# Designing a nanobody against MftB

A phenylalanine on a strand of MftB, a mycofactocin system protein from Devosia, lies where the CDR2 and CDR3 loops of our nanobody meet their target. Nearby, the target's helices form a largely hydrophobic pocket.

Target sequence: MTEIAPDTKFSSVDGIEVNRVPDGAMVYQNERERVHFLNPTALIVFELCGLNKTAGEIEAFIADAFGLDVAPTEAVKDCLASLLDEGLVVCAPSSAAP

Starting nanobody: QVQLVESGGGVVQTGDSLMLSCTVSGHTSSIEAVGWFRQTPRKQREFVAAIITSSGTTIYGNSVKGRFTVSRDNAKNMVYLRMNSLKPEDTAVYFCAVNENEFAIITHEDSYDYWGQGTQVTVSS

The predicted pose of the binder on its target:
Amino acid sequence: MTEIAPDTKFSSVDGIEVNRVPDGAMVYQNERERVHFLNPTALIVFELCGLNKTAGEIEAFIADAFGLDVAPTEAVKDCLASLLDEGLVVCAPSSAAP
Amino acid sequence: QVQLVESGGGVVQTGDSLMLSCTVSGHTSSIEAVGWFRQTPRKQREFVAAIITSSGTTIYGNSVKGRFTVSRDNAKNMVYLRMNSLKPEDTAVYFCAVNENEFAIITHEDSYDYWGQGTQVTVSS
């Protein structure tokens, strides 16, 4: 289980270049000289982080956009954890952390 | 539910070429991408290349771009990694892996659900 709280807020990182294609996006970390490829659903999660959404808001958006009765909470949390691990996004902890 | 077997590794000289094969068997209809990773003696796993099954889009790590080519033979359920202009720093255990998940970073090892056991490539001076 990932340890991402629903009210954890995400932000974009400077120096990221995104090239969208039909089956996802090539994402370049210019200063790290690394390339990533996000599939279409991971790209949506990444873009919502750039809009400063919380984990809970991202999950709700995904459920609504895909017509799901139940948000795919674990899959989205795993995706967010991977984005953090690669340095593609950053987060501020919940109000209890700082 | 998916099984992967790498083959084609060995010992070669700097500047040589080598082709690795990955046989993919089992329940292959859910596969979204096949990736190649390599692990050095310091146990740092590095993304090498991947191919997206639906589109044939190929993705390469910066250290191998222009030298390596990933390709797929749909009829044989085989994925290949052609490695040209090999250098000593390419020495590693090479793994193929399969991604079946939504919400995936194709270049990130945690996005891969099934892994082969690996094949050693050693590049000598």

All structures and binding effects here are computed rather than measured, and they may be mistaken. Numbering runs sequentially along each chain and follows no antibody scheme. Each mutant is built from, and compared with, the best design so far, the incumbent.

## I52A+F103N+A104D+D110N

Would I52A+F103N+A104D+D110N hurt binding?

Result: Yes, it is predicted to hurt badly. In the incumbent, binder Phe103 fills the pocket lined by target Val45, Ile62, Val76 and Cys79, while binder Ile52 rests on target Phe37. Polar asparagine probably suits that pocket poorly, but the mutant has no reliable pose, and any of its substitutions could contribute.

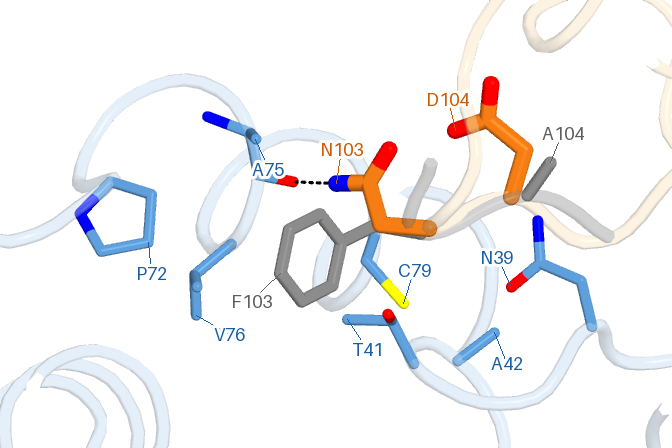
F103N+A104D near target Asn39, Thr41 and Cys79, with old side chains gray, new ones orange and target residues blue. In every panel, a dashed line is a polar contact in that particular model; the text follows the consensus of the predictions, so the two can differ.

## E32S+F103W+I106E

Would you keep E32S+F103W+I106E or drop it?

Result: Drop it; predicted binding suffers greatly, and no convincing complex forms. Tryptophan may be too large for the pocket, and glutamate puts a charge where binder Ile106 lies against target Phe37.

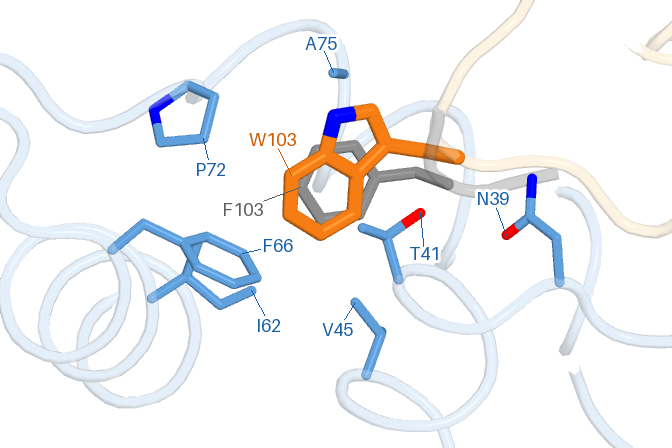
F103W among target Val45, Ile62, Phe66 and Pro72.

## E32I+F103L+H108N

Is it true that E32I+F103L+H108N would impair recognition?

Result: True, modelled recognition is severely impaired, leaving the pose uncertain. Leucine is hydrophobic but may underfill the pocket. The mutant also gives up binder His108, which hydrogen-bonds to target Glu86.

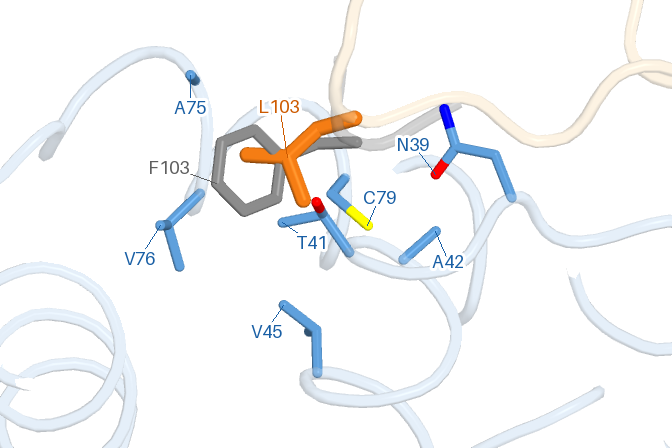
F103L among target Val45, Ala75, Val76 and Cys79.

## I59E

Does I59E make the binder stickier?

Result: No, it is predicted to be far less sticky. Binder Ile59, in CDR2, lies against target Met26 and Phe37, and this substitution alone leaves no dependable pose. The likely reason is the cost of stripping water from a carboxylate against a nonpolar surface.

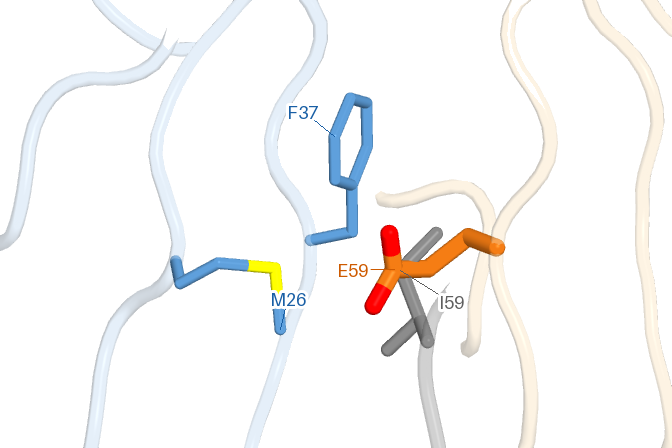
I59E beside target Met26 and Phe37.

## I105V

Does the nanobody bind better with I105V?

Result: Yes, predicted binding improves, and this becomes the incumbent. The smaller valine in CDR3 still touches target Leu38, Ser82 and Leu83, while binder Glu102 gains a hydrogen bond to target Thr41. Perhaps trimming the side chain lets the loop settle better.

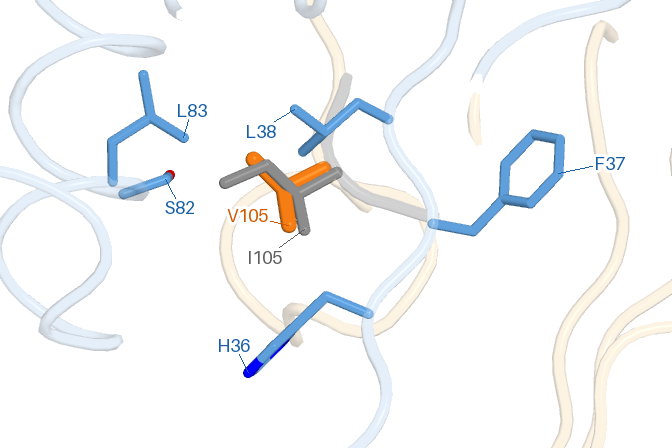
I105V beside target Leu38, Ser82 and Leu83.

## I52Q+S55Y+A104L+I106V

How does I52Q+S55Y+A104L+I106V affect affinity?

Result: Computed affinity falls sharply. The new side chains all touch the target, but binder Asn101 loses its hydrogen bond to target Asn39, and binder Glu102 and Phe103 lose theirs to target Thr41. CDR3 may shift enough to outweigh the added contacts.

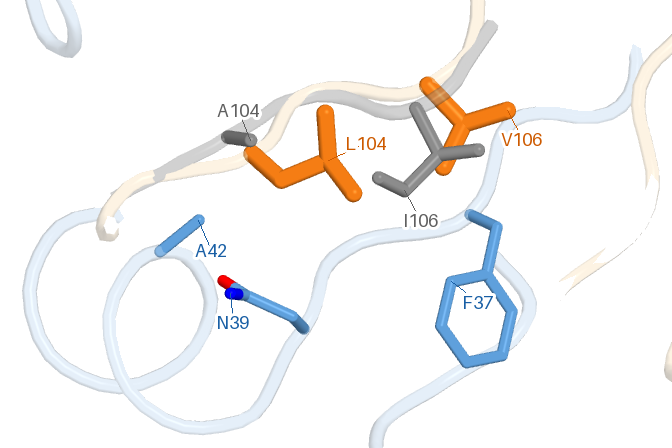
A104L+I106V near target Phe37, Asn39 and Ala42.

## A104P

Would A104P weaken the binder's hold?

Result: Yes, the predicted loss is large, with no trustworthy pose. Binder Ala104 pairs its backbone with that of target Asn39. Proline lacks an amide hydrogen and restricts backbone shape, so it probably disrupts this pairing.

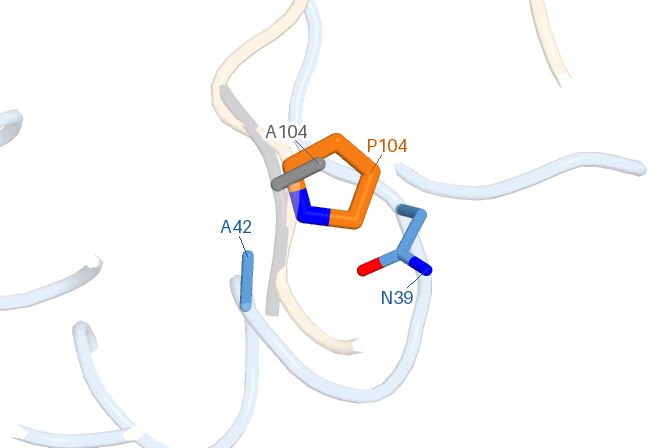
A104P beside target Asn39 and Ala42.

## T57I+T107L+D110R

Should we keep T57I+T107L+D110R or drop it?

Result: Keep it; modelled binding improves, and all three substitutions enter the incumbent. Binder Asp110 sits near the like charge of target Asp85, whereas arginine forms a salt bridge there and hydrogen-bonds to target Ser82. Binder Ile57 trades a hydrogen bond to target Asp23 for packing against target Val21, Met26 and Phe37. Binder Leu107 also gives up hydrogen bonds, and lies on target Val35 and His36. The charge reversal is an attractive explanation, but is not isolated here.

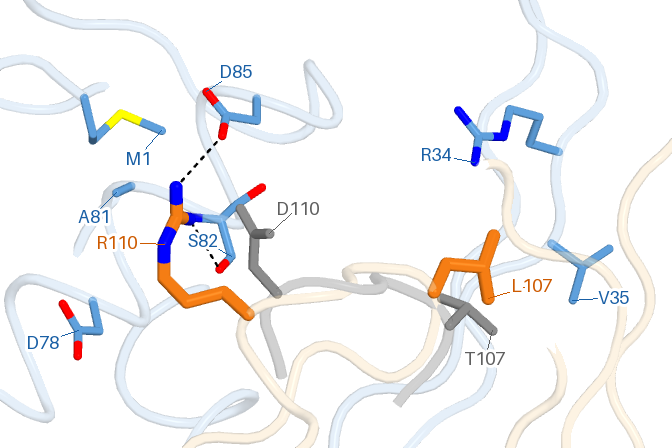
T107L+D110R near target Val35, Asp78, Ser82 and Asp85.

## I52V+N101K+A104L+I106P

True or false: would I52V+N101K+A104L+I106P impair recognition?

Result: True, predicted recognition is much worse. Proline at binder position 106 removes the backbone hydrogen bond with target Phe37, and binder Phe103 loses its bond to target Thr41. A new salt bridge from binder Lys101 to target Asp78 apparently cannot compensate.

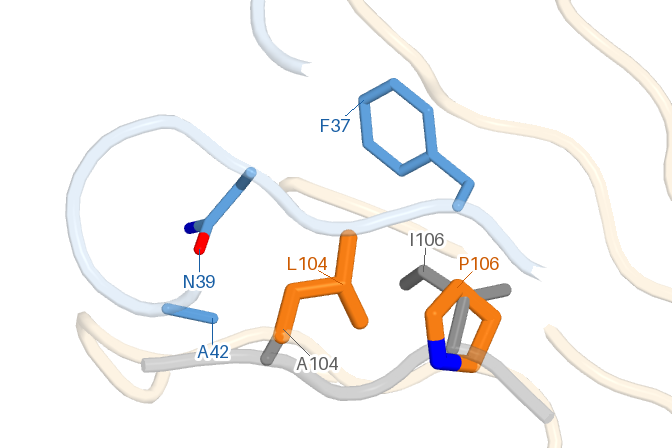
A104L+I106P near target Phe37 and Asn39.

## F103L+A104I+I106L

Is the binder stickier with F103L+A104I+I106L?

Result: No, it is expected to be much less sticky, and cannot be placed with confidence. These binder positions normally fill the pocket and pair with target Asn39 and Phe37. All remain hydrophobic, which suggests that side-chain shape matters too.

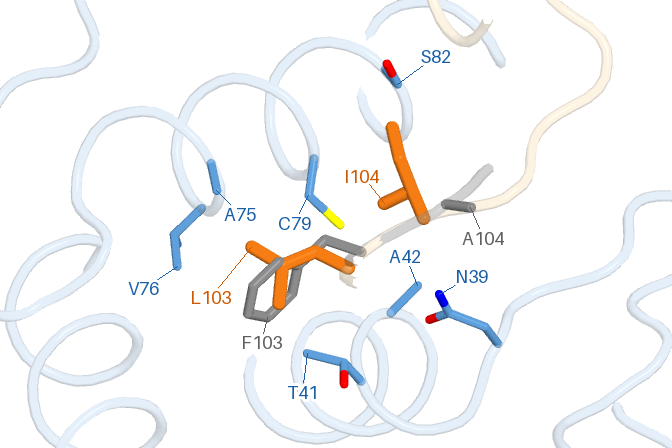
F103L+A104I near target Asn39, Thr41, Val76 and Cys79.

## S55Y+I57R+N101D+L107T

Does S55Y+I57R+N101D+L107T give better binding?

Result: Yes, binding is predicted to be better, making this the incumbent. Binder Arg57 forms a salt bridge with target Asp23 while still touching target Val21 and Phe37. Binder Tyr55 exchanges serine's hydrogen bonds for packing against target Pro22 and Asp23. In CDR3, the Asp101 backbone bonds to target Asn39, and the restored Thr107 bonds to target His36. No single substitution can claim the gain.

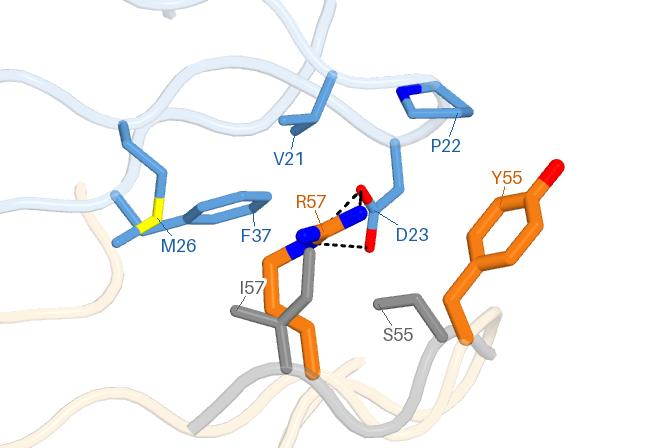
S55Y+I57R near target Val21, Pro22, Asp23 and Phe37.

## Y55S+T107L+R110D

What does Y55S+T107L+R110D do to affinity?

Result: Predicted affinity drops steeply. Binder position 110 loses its salt bridge to target Asp85 and only grazes target Ser82. Packing against target Pro22 and the hydrogen bond to target His36 also go. Since an earlier incumbent carries Ser55 and Leu107, suspicion falls on the aspartate, though without proof.

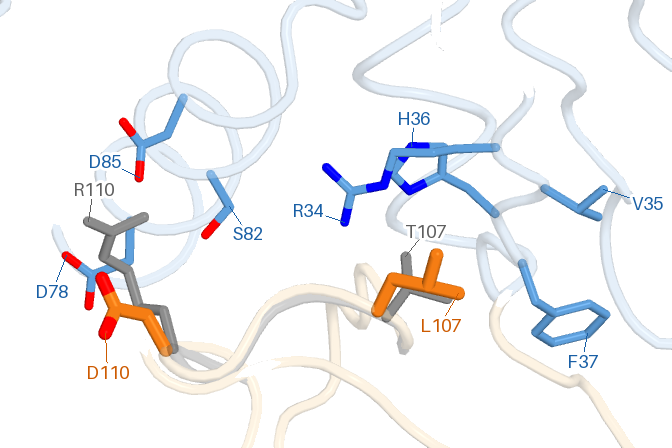
T107L+R110D near target Val35, His36, Ser82 and Asp85.

## Y55S+R57V+V105I+R110D

Would Y55S+R57V+V105I+R110D hurt how the binder sticks?

Result: Yes, it is predicted to hurt a great deal. Replacing the binder's arginines removes the salt bridges to target Asp23 and Asp85, plausibly the main cost. Binder Ile105 touches the same residues as valine.

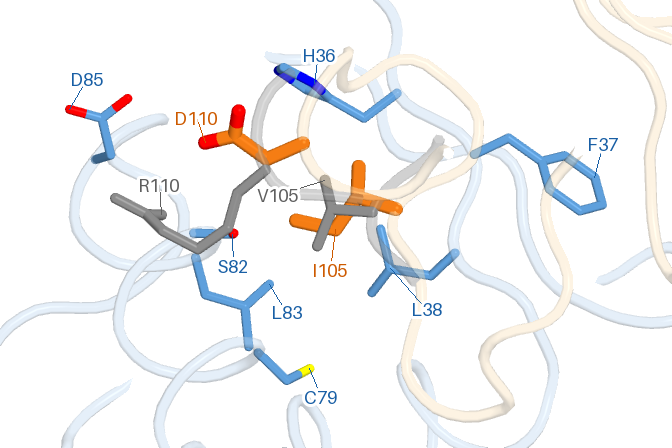
V105I+R110D near target Leu38, Ser82, Leu83 and Asp85.

## I52K+Y55F+A104D+R110G

Is I52K+Y55F+A104D+R110G one to keep or to drop?

Result: Drop it; computed binding suffers heavily. Binder Phe55 preserves tyrosine's packing and Lys52 adds hydrogen bonds, but Gly110 makes no lasting contact. Binder Phe103 also loses its backbone bonds to target Asn39 and Thr41, perhaps disturbed by the neighbouring aspartate.

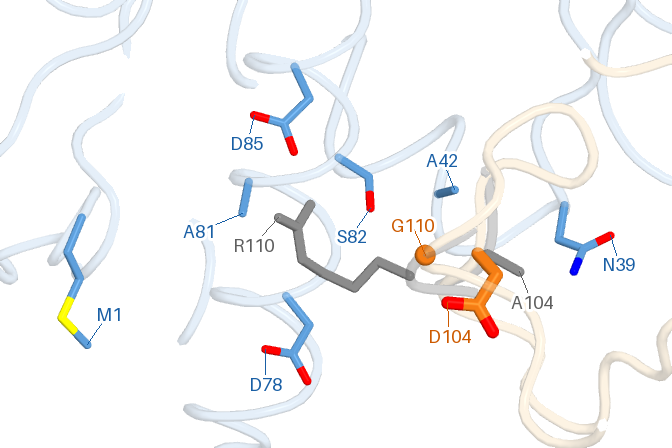
A104D+R110G near target Asn39, Asp78 and Asp85.

## R110M

Is it true that R110M would impair recognition?

Result: True, modelled recognition is impaired. Methionine still lies against target Asp78 and Ala81, but loses arginine's hydrogen bonds to target Ala81 and Ser82 and its salt bridge to target Asp85. This lone substitution suggests that the charged tip contributes something beyond packing.

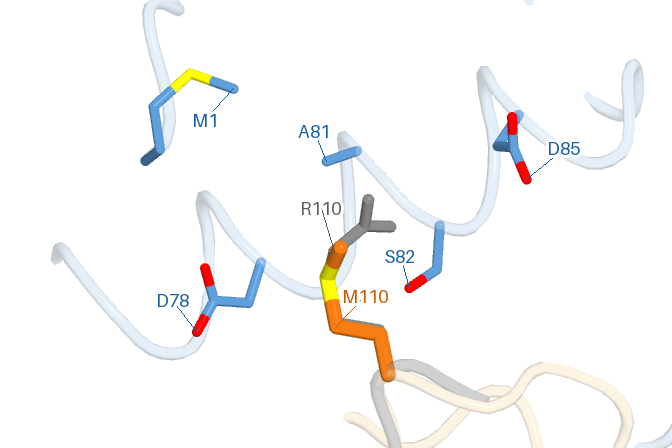
R110M beside target Asp78, Ala81, Ser82 and Asp85.

## E102R

Does E102R make the nanobody stickier?

Result: No, it is predicted to be less sticky. Binder Glu102 touches and hydrogen-bonds to target Thr41, whereas arginine bonds to target Asn39 and Thr41 only through its backbone. Binder Phe103 also loses its bond to target Asn39. Glutamate probably helps seat the loop.

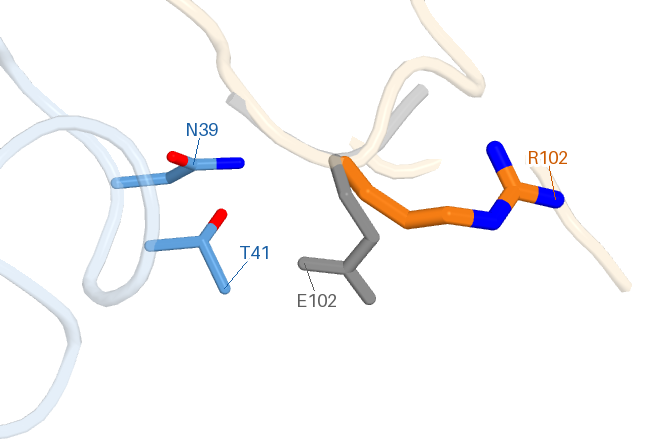
E102R beside target Asn39 and Thr41.

## What MftB wants from a binder

The best design carries S55Y+T57R+N101D+I105V+D110R. It is predicted to bind far better than the starting nanobody, with a confidently modelled interface.

Final sequence: QVQLVESGGGVVQTGDSLMLSCTVSGHTSSIEAVGWFRQTPRKQREFVAAIITSYGRTIYGNSVKGRFTVSRDNAKNMVYLRMNSLKPEDTAVYFCAVNEDEFAVITHERSYDYWGQGTQVTVSS

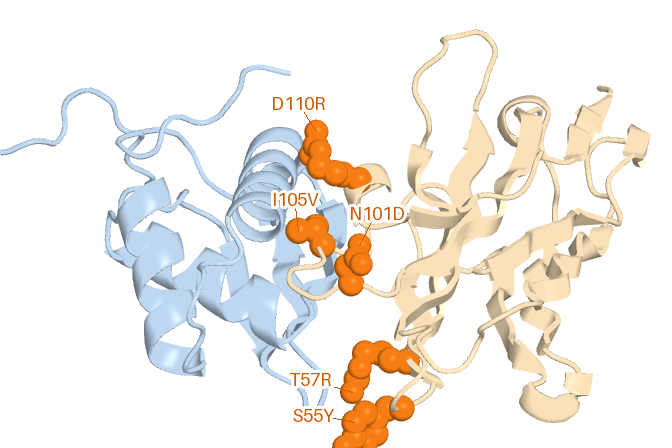
The final complex, with the target pale blue, the binder pale orange and side chains that differ from the start as orange spheres.

The predictions favor a CDR3 that places Phe103 in the hydrophobic pocket, pairs the backbones of Ala104 and Ile106 with target Asn39 and Phe37, and sets a compact Val105 against target Leu38 and Leu83. In CDR2, they favor nonpolar Ile52 and Ile59 over target Phe37, with the clearest evidence for Ile59.

Around this core, they favor polar groups matched to local partners: binder Arg110 with target Asp85, binder Glu102 with target Thr41 and, less certainly, binder Arg57 with target Asp23, with binder Tyr55 packed alongside.

They argue against glutamate at binder position 59, aspartate at 110, and proline where the backbones pair. Every mutant that replaces Phe103 also fares far worse, though always in company with other substitutions, so keeping that ring is the cautious choice.